Interviewer: What is the target, and where does the binder sit?

Designer: The target is a DUF4332 domain-containing protein, possibly just one domain of it. A 66-residue minibinder lays its strands and loops against a site made of helices, neighbouring loops and the tail that ends the target chain. Every structure and outcome here is computed, and none has been tested by experiment.

Interviewer: The target sequence is: MTYPLSQIDGLGPLAAAKLKAQGIRTTETLLERAGTYKGRKELATTTGLCEKQILVWANIADCMRIKGMGRARAELIRAAGVATVREFALRNPTRLAQAMAEANAKRKLVRVLPSEKSVGQLIERAKKLPLKISY

The starting binder is: MKKYYLEYISYRYGIARVYLRDRDGTRYTLIYVEDNNKAILFNEYSEIKLKFKDFEDFLKYLRRLL

The predicted pose of the binder on its target:
Amino acid sequence: MTYPLSQIDGLGPLAAAKLKAQGIRTTETLLERAGTYKGRKELATTTGLCEKQILVWANIADCMRIKGMGRARAELIRAAGVATVREFALRNPTRLAQAMAEANAKRKLVRVLPSEKSVGQLIERAKKLPLKISY
Amino acid sequence: MKKYYLEYISYRYGIARVYLRDRDGTRYTLIYVEDNNKAILFNEYSEIKLKFKDFEDFLKYLRRLL
Repeated sequence: MTYPLSQIDGLGPLAAAKLKAQGIRTTETLLERAGTYKGRKELATTTGLCEKQILVWANIADCMRIKGMGRARAELIRAAGVATVREFALRNPTRLAQAMAEANAKRKLVRVLPSEKSVGQLIERAKKLPLKISY
Repeated sequence: MKKYYLEYISYRYGIARVYLRDRDGTRYTLIYVEDNNKAILFNEYSEIKLKFKDFEDFLKYLRRLL
């Protein structure tokens, strides 16, 4: 799934404008350009954006590739302590669903929690995604 | 076993994130998830899936890399 940059949590209009000036308008292009250590360093240099922040946005974009994930669930998974698709793909669905419920109780990120079965389906889809981020 | 230099390690939310560099300067990432005792060691080109008995078993593996 490909989204405009505005769908990436924490990526504001000023950062989006800087990325667009470098030809980056979507989550897909951001992931292509910022997926490698070298790419992130180059983007930080040309945009003036913080390299650590670029990595966070790249990981969010990567997570949003998962069919059925979308912005809200991607935010919830990060609030539950999962920073990368690789981590997500390795999680136990029962324990992750619990952590997501705990995070949502604090932050109220979604109105309806995904079921444990839905979390398991997302995890299985994540396992099949080609690698896009290295560090 | 290939030897690595440790560049970064964190452990939070039952997830270990380890950034490594080999002698040639190639960067690797090792991620361990405690709730399933699974890990992955990867870079841009390859990945190795790993399974451990428990966290201590993971730590023994990590020490051997360094």

What holds them together?

Designer: The binder's R17, D35 and E47 form salt bridges with the target's E87, R91 and R86, respectively. Binder I15, I31 and V33 cover the area around target E87 and L90, while binder Y19, R27, T29 and F42 gather around the target's last residue, Y135.

Interviewer: Each variant is compared with the parent, the best design so far. Is the F42→Y variant expected to bind worse?

Designer: No, predicted binding is about equal, so the parent stays. On the binder's fourth strand, phenylalanine lies against target R86, L131 and Y135. Tyrosine, which adds a hydroxyl to the ring, keeps R86 and L131 but loses Y135. Binder E44 also leaves target S134.

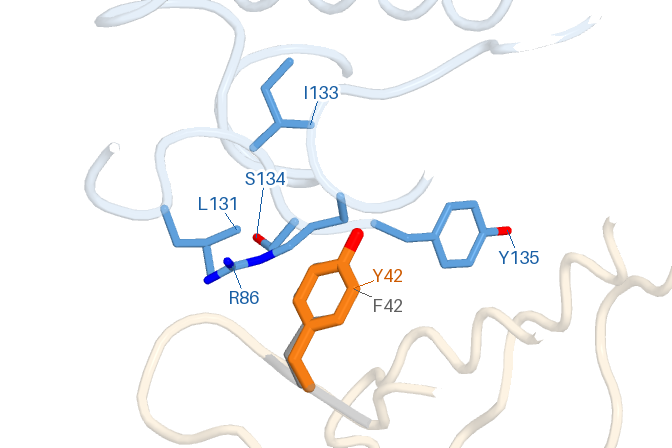
F42→Y near target R86, L131 and Y135, with the old side chain gray, the new one orange and target residues blue. In every panel, a dashed line is a polar contact in that particular model; the text counts only contacts that most of the models share.

Interviewer: Is E7→D + L20→M deleterious to binding?

Designer: No, it is predicted to be advantageous, and this variant becomes the parent. Neither position, on the first and second strands, touches the target steadily before or after, and binder E44 loses contact with target S134. The contacts don't explain the gain, and neither substitution can be credited alone.

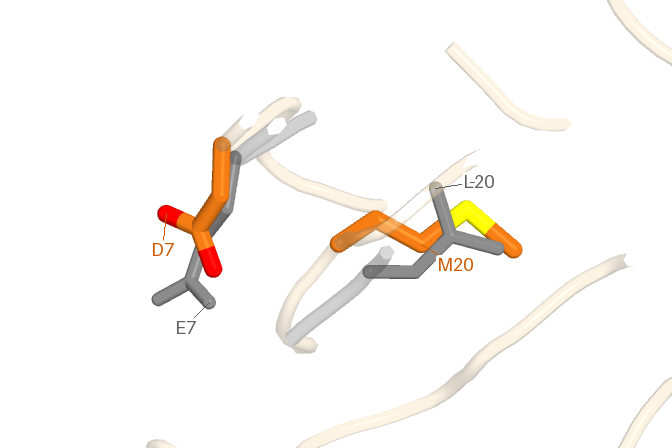
E7→D + L20→M, with no target residue near enough to draw.

Interviewer: Is R27→V predicted to strengthen or weaken binding?

Designer: To weaken it greatly. The parent's arginine reaches from the third strand to target Y37 and Y135. The variant has no reliable placement on the target, so its contacts are unknown, but valine is probably too short to reach those rings.

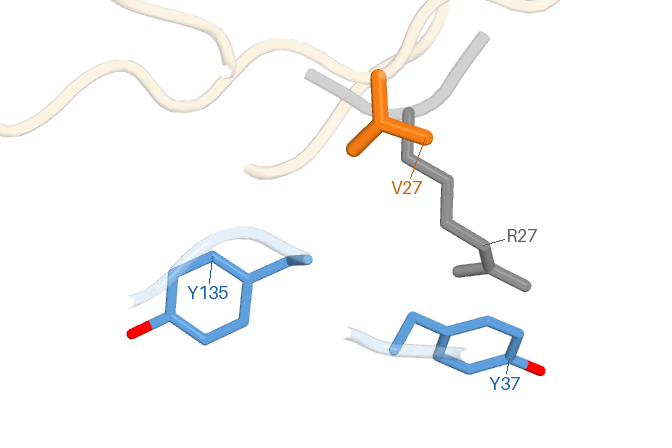
R27→V beside target Y37 and Y135.

Interviewer: What happens when the binder carries R27→E + E44→D?

Designer: Binding probably deteriorates sharply, and the complex becomes uncertain. The first substitution reverses the charge beside target Y37 and Y135, and the second shortens a loop residue resting on target T36. Losing arginine is a plausible cause, given the valine result, but D44 may contribute.

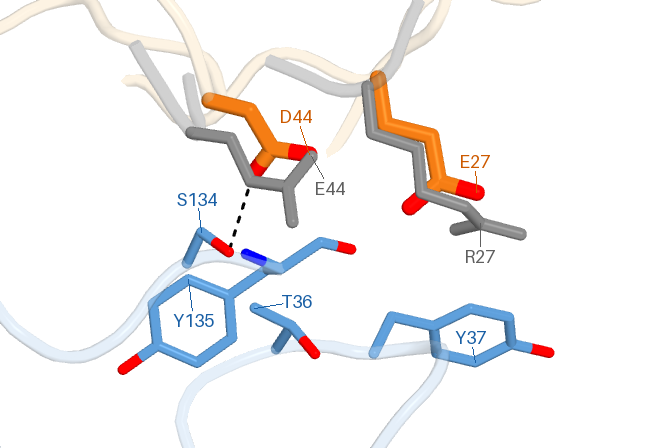
R27→E + E44→D with target T36, Y37, S134 and Y135.

Interviewer: For V33→H, in which direction does binding move, if at all?

Designer: Steeply downward in the prediction, with no dependable binding position. This third-strand valine nestles against target L90 and R91. Histidine is larger and more polar, which may suit the leucine and the arginine's hydrocarbon stem poorly.

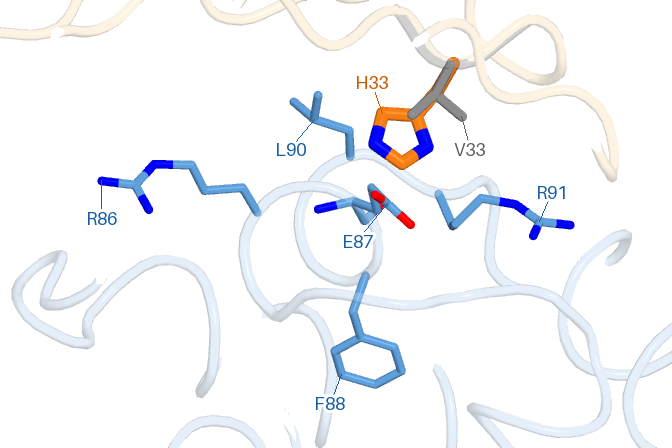
V33→H, overlaid on the parent's pose, near target E87, L90 and R91.

Interviewer: Does D35→Q improve affinity?

Designer: No, predicted affinity drops a long way. From a binder loop, aspartate touches target R91, N92 and R95, making a salt bridge to R91 and a hydrogen bond to the N92 backbone. The variant's contacts can't be trusted, but neutral glutamine cannot form that bridge, a likely reason for the loss.

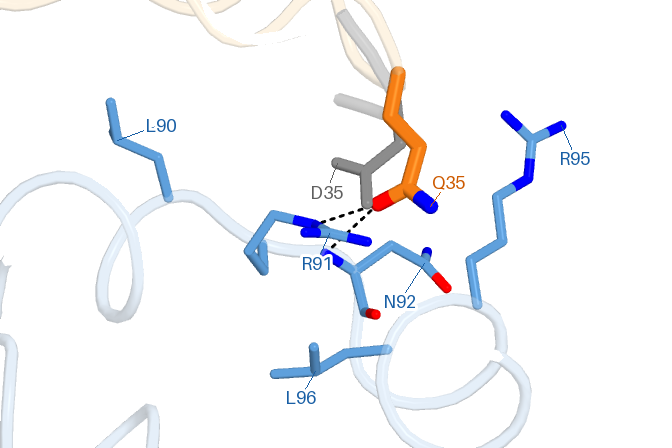
D35→Q beside target R91, N92 and R95.

Interviewer: Is the I15→K variant going to bind worse?

Designer: Yes, far worse by the prediction, which finds no convincing arrangement of the pair. The second-strand isoleucine rests on target V82 and E87. Lysine might seem a partner for E87, but binder R17 already fills that role, and giving up branched, nonpolar packing probably costs more than another charge offers.

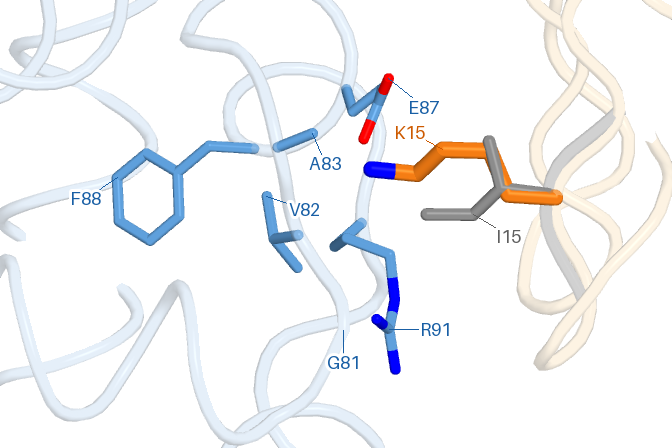
I15→K, overlaid on the parent's pose, near target V82, E87 and R91.

Interviewer: Is V33→W + N43→Q deleterious?

Designer: Yes, it is predicted to be severely so, leaving the binder's placement in doubt. In the parent, V33 meets target L90 and R91, while fourth-strand N43 only grazes target S134. Tryptophan, like histidine, may be too bulky at position 33, though its effect can't be separated from that of Q43.

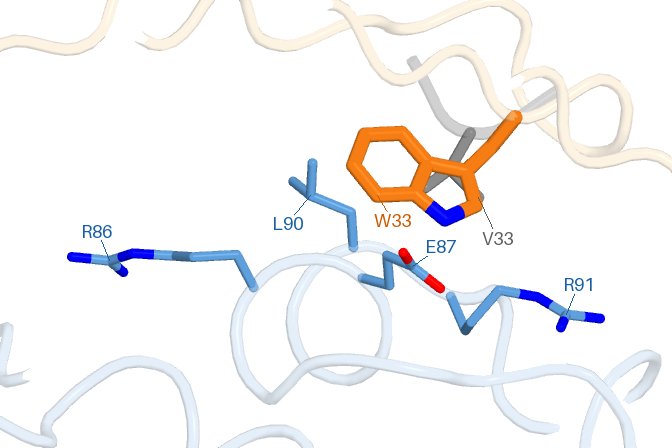
V33→W among target R86, E87, L90 and R91.

Interviewer: Should A39→L + F42→M strengthen or weaken binding?

Designer: It is predicted to weaken it a great deal, and no trustworthy complex emerges. On the fourth strand, A39 just brushes target L90, and F42 lies against target R86 and Y135. Leucine may crowd its surroundings, methionine may be a poor stand-in for a flat ring, or both.

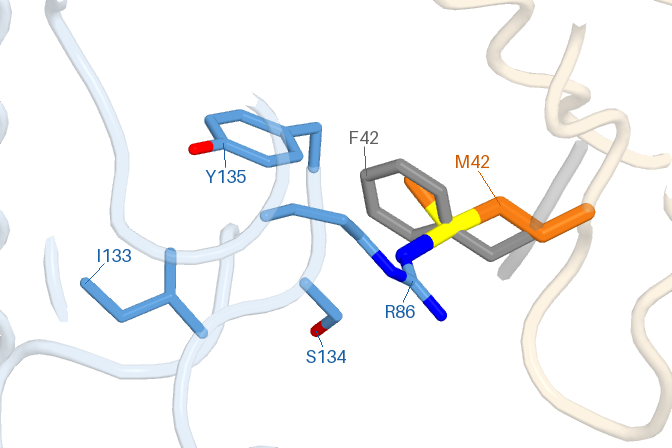
F42→M near target R86, I133, S134 and Y135.

Interviewer: What happens to binding with K38→R?

Designer: It probably stays level, so the parent keeps lysine. Both side chains touch target L90 from the fourth strand. Arginine avoids lysine's close approach to the like-charged target K127, but that brings no evident benefit.

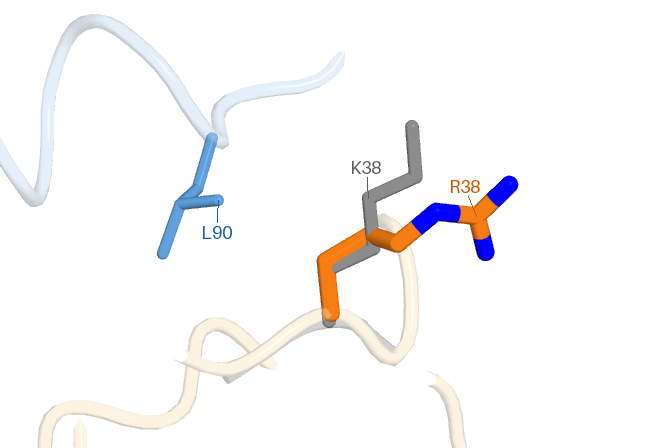
K38→R beside target L90.

Interviewer: With D7 and M20 now in the parent, which way does F42→Y move binding?

Designer: Upward: predicted binding improves, and Y42 is carried forward. The ring keeps target R86 and trades Y135 for L131. Target Y135 loses contact with binder T29 but gains hydrogen bonds to binder D7 and R27, with D7 also lying against it. Since this substitution is neutral in the starting design, its value seems to depend on D7, M20 or both.

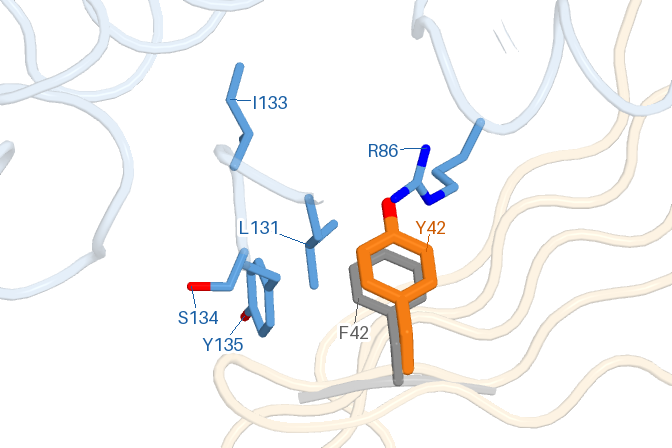
F42→Y with target R86, L131 and Y135.

Interviewer: Does R17→Q + N43→D raise affinity?

Designer: No, computed affinity falls heavily, and where the binder sits is unclear. Second-strand R17 makes a salt bridge with target E87 and a hydrogen bond to the backbone of target G81, whereas binder N43 merely skims target L131 and S134. Glutamine's lack of charge is a likely cause, but D43 may share the blame.

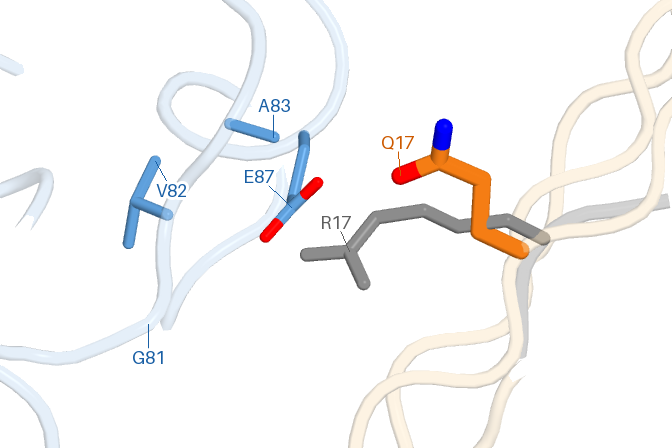
R17→Q near target G81, V82, A83 and E87.

Interviewer: Is the I31→L + E47→R variant expected to bind worse?

Designer: Yes, predicted binding is much worse. On the third strand, leucine keeps isoleucine's contact with target E87 and adds R86. On the fifth, E47's salt bridge to target R86 disappears, and the new arginine hardly reaches target L131. Binder I40 also loses target R86, and binder N36 loses target N92. Reversing the charge that faces R86 looks the likelier culprit, although it isn't tested alone.

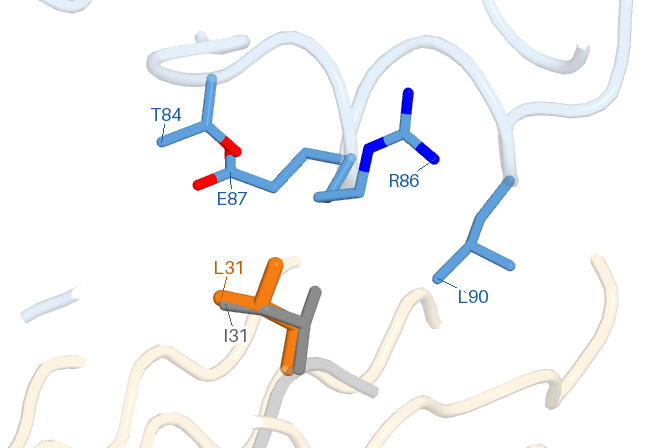
I31→L beside target T84, R86, E87 and L90.

Interviewer: Is D35→E deleterious?

Designer: No, it is modelled as advantageous, and E35 joins the parent. Glutamate retains aspartate's contacts, including the bridge to target R91. Elsewhere, the backbone of binder M20 gains a hydrogen bond to target Y135, and binder E44 gains one to target S134. Binder R27 loses its hydrogen bond to Y135, while binder V33 and N36 lose target R91 and N92, respectively. Glutamine is similar in length yet fares badly, so the charge appears essential, and the extra reach may let the binder settle differently.

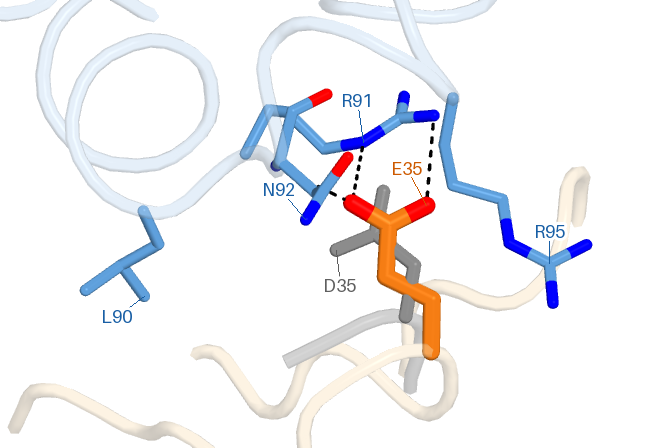
D35→E beside target R91, N92 and R95.

Interviewer: Is R17→F + N43→I predicted to strengthen or weaken binding?

Designer: To weaken it drastically, with no credible docked arrangement. Phenylalanine can reproduce neither arginine's bridge to target E87 nor its hydrogen bond to target G81. Isoleucine replaces an asparagine lightly touching target L131, I133 and S134. Both variants lacking R17 suffer, but both also alter position 43.

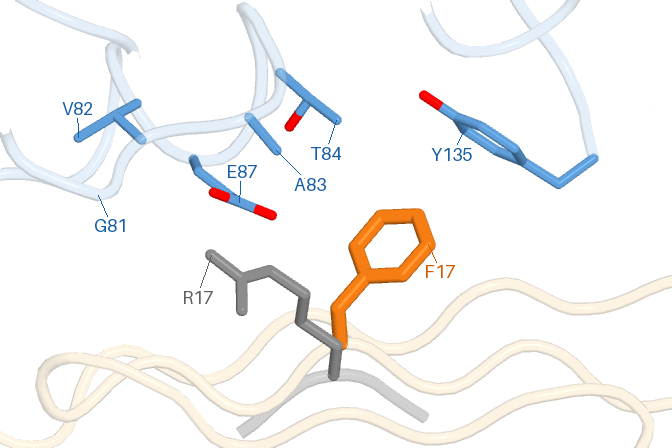
R17→F near target G81, E87 and Y135.

Interviewer: What happens with N43→D alone?

Designer: Binding probably deteriorates, so N43 stays. Aspartate keeps the faint contacts with target L131 and S134 and loses the one with I133, which hardly explains the decline. The loss is smaller than with R17→Q + N43→D, suggesting that removing R17 does harm of its own, although the parents differ.

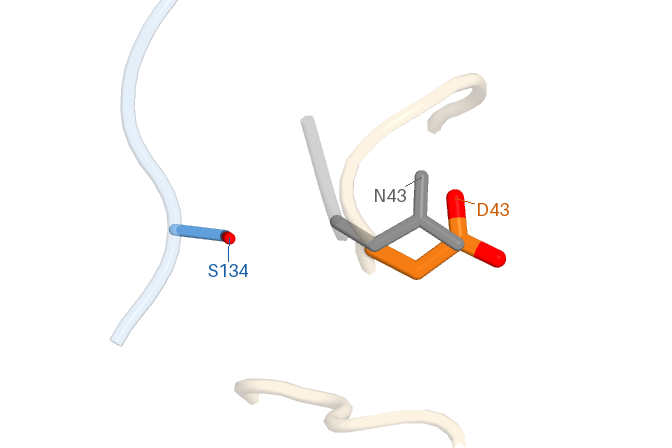
N43→D beside target S134.

Interviewer: For I40→D + E44→I, what is the direction of any change?

Designer: Upward: modelled binding improves, and both substitutions are kept. Fourth-strand I40 rests on target R86 and L90, which aspartate only brushes, forming no salt bridge. In the loop, E44 touches target T36, I133 and S134, with a hydrogen bond to S134, whereas isoleucine lies against target K132, perhaps along its hydrocarbon stem. Binder E35 and Y42 lose packing with target N92 and L131, respectively. These changes don't readily explain the gain, and neither substitution is isolated.

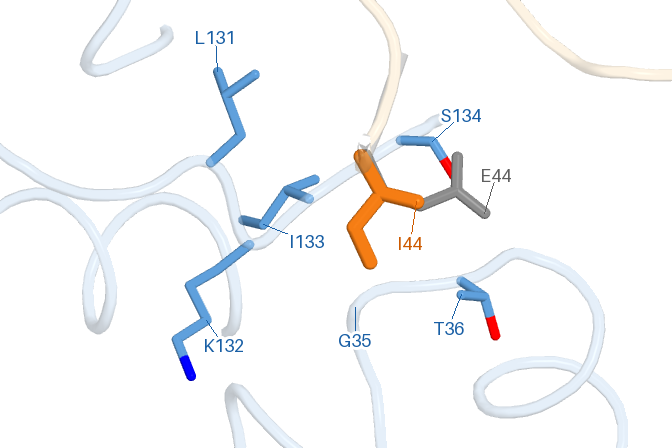
E44→I near target T36, K132, I133 and S134.

Interviewer: Which design is best overall?

Designer: The one carrying E7→D + L20→M + D35→E + I40→D + F42→Y + E44→I. It is predicted to bind far better than the start, with a confidently modelled interface. Its sequence is: MKKYYLDYISYRYGIARVYMRDRDGTRYTLIYVEENNKADLYNIYSEIKLKFKDFEDFLKYLRRLL

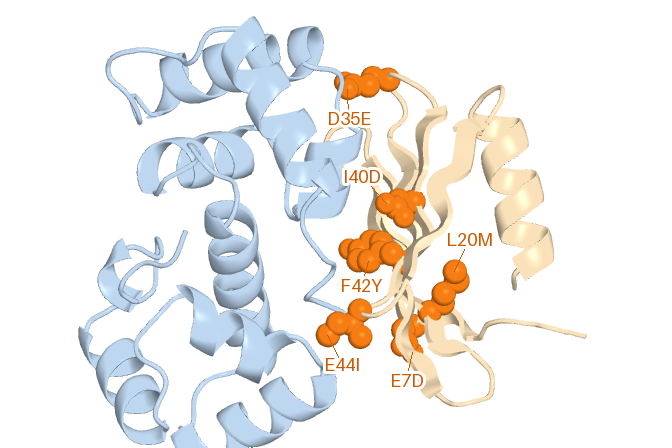
The whole final complex, with the target pale blue, the binder pale orange and side chains that differ from the start as orange spheres.

Interviewer: What does this target want from a binder?

Designer: The predictions favor matched charges: arginine at binder position 17 for target E87, glutamate at 47 for target R86, and an acid at 35, preferably glutamate, for target R91. They favor branched, nonpolar side chains at binder positions 15, 31 and 33, over target E87 and L90. Around target Y135, the best design places D7, Y19, R27 and the backbone of M20, and in that setting tyrosine is preferred at binder position 42, against target R86. Binder D40 and I44 are supported only as a pair.

The predictions argue against removing or reversing the salt-bridging charges, replacing R27, or putting lysine at 15, a bulky ring at 33 or aspartate at 43. For positions 17 and 47, that advice rests on contacts and paired substitutions, so it is less certain.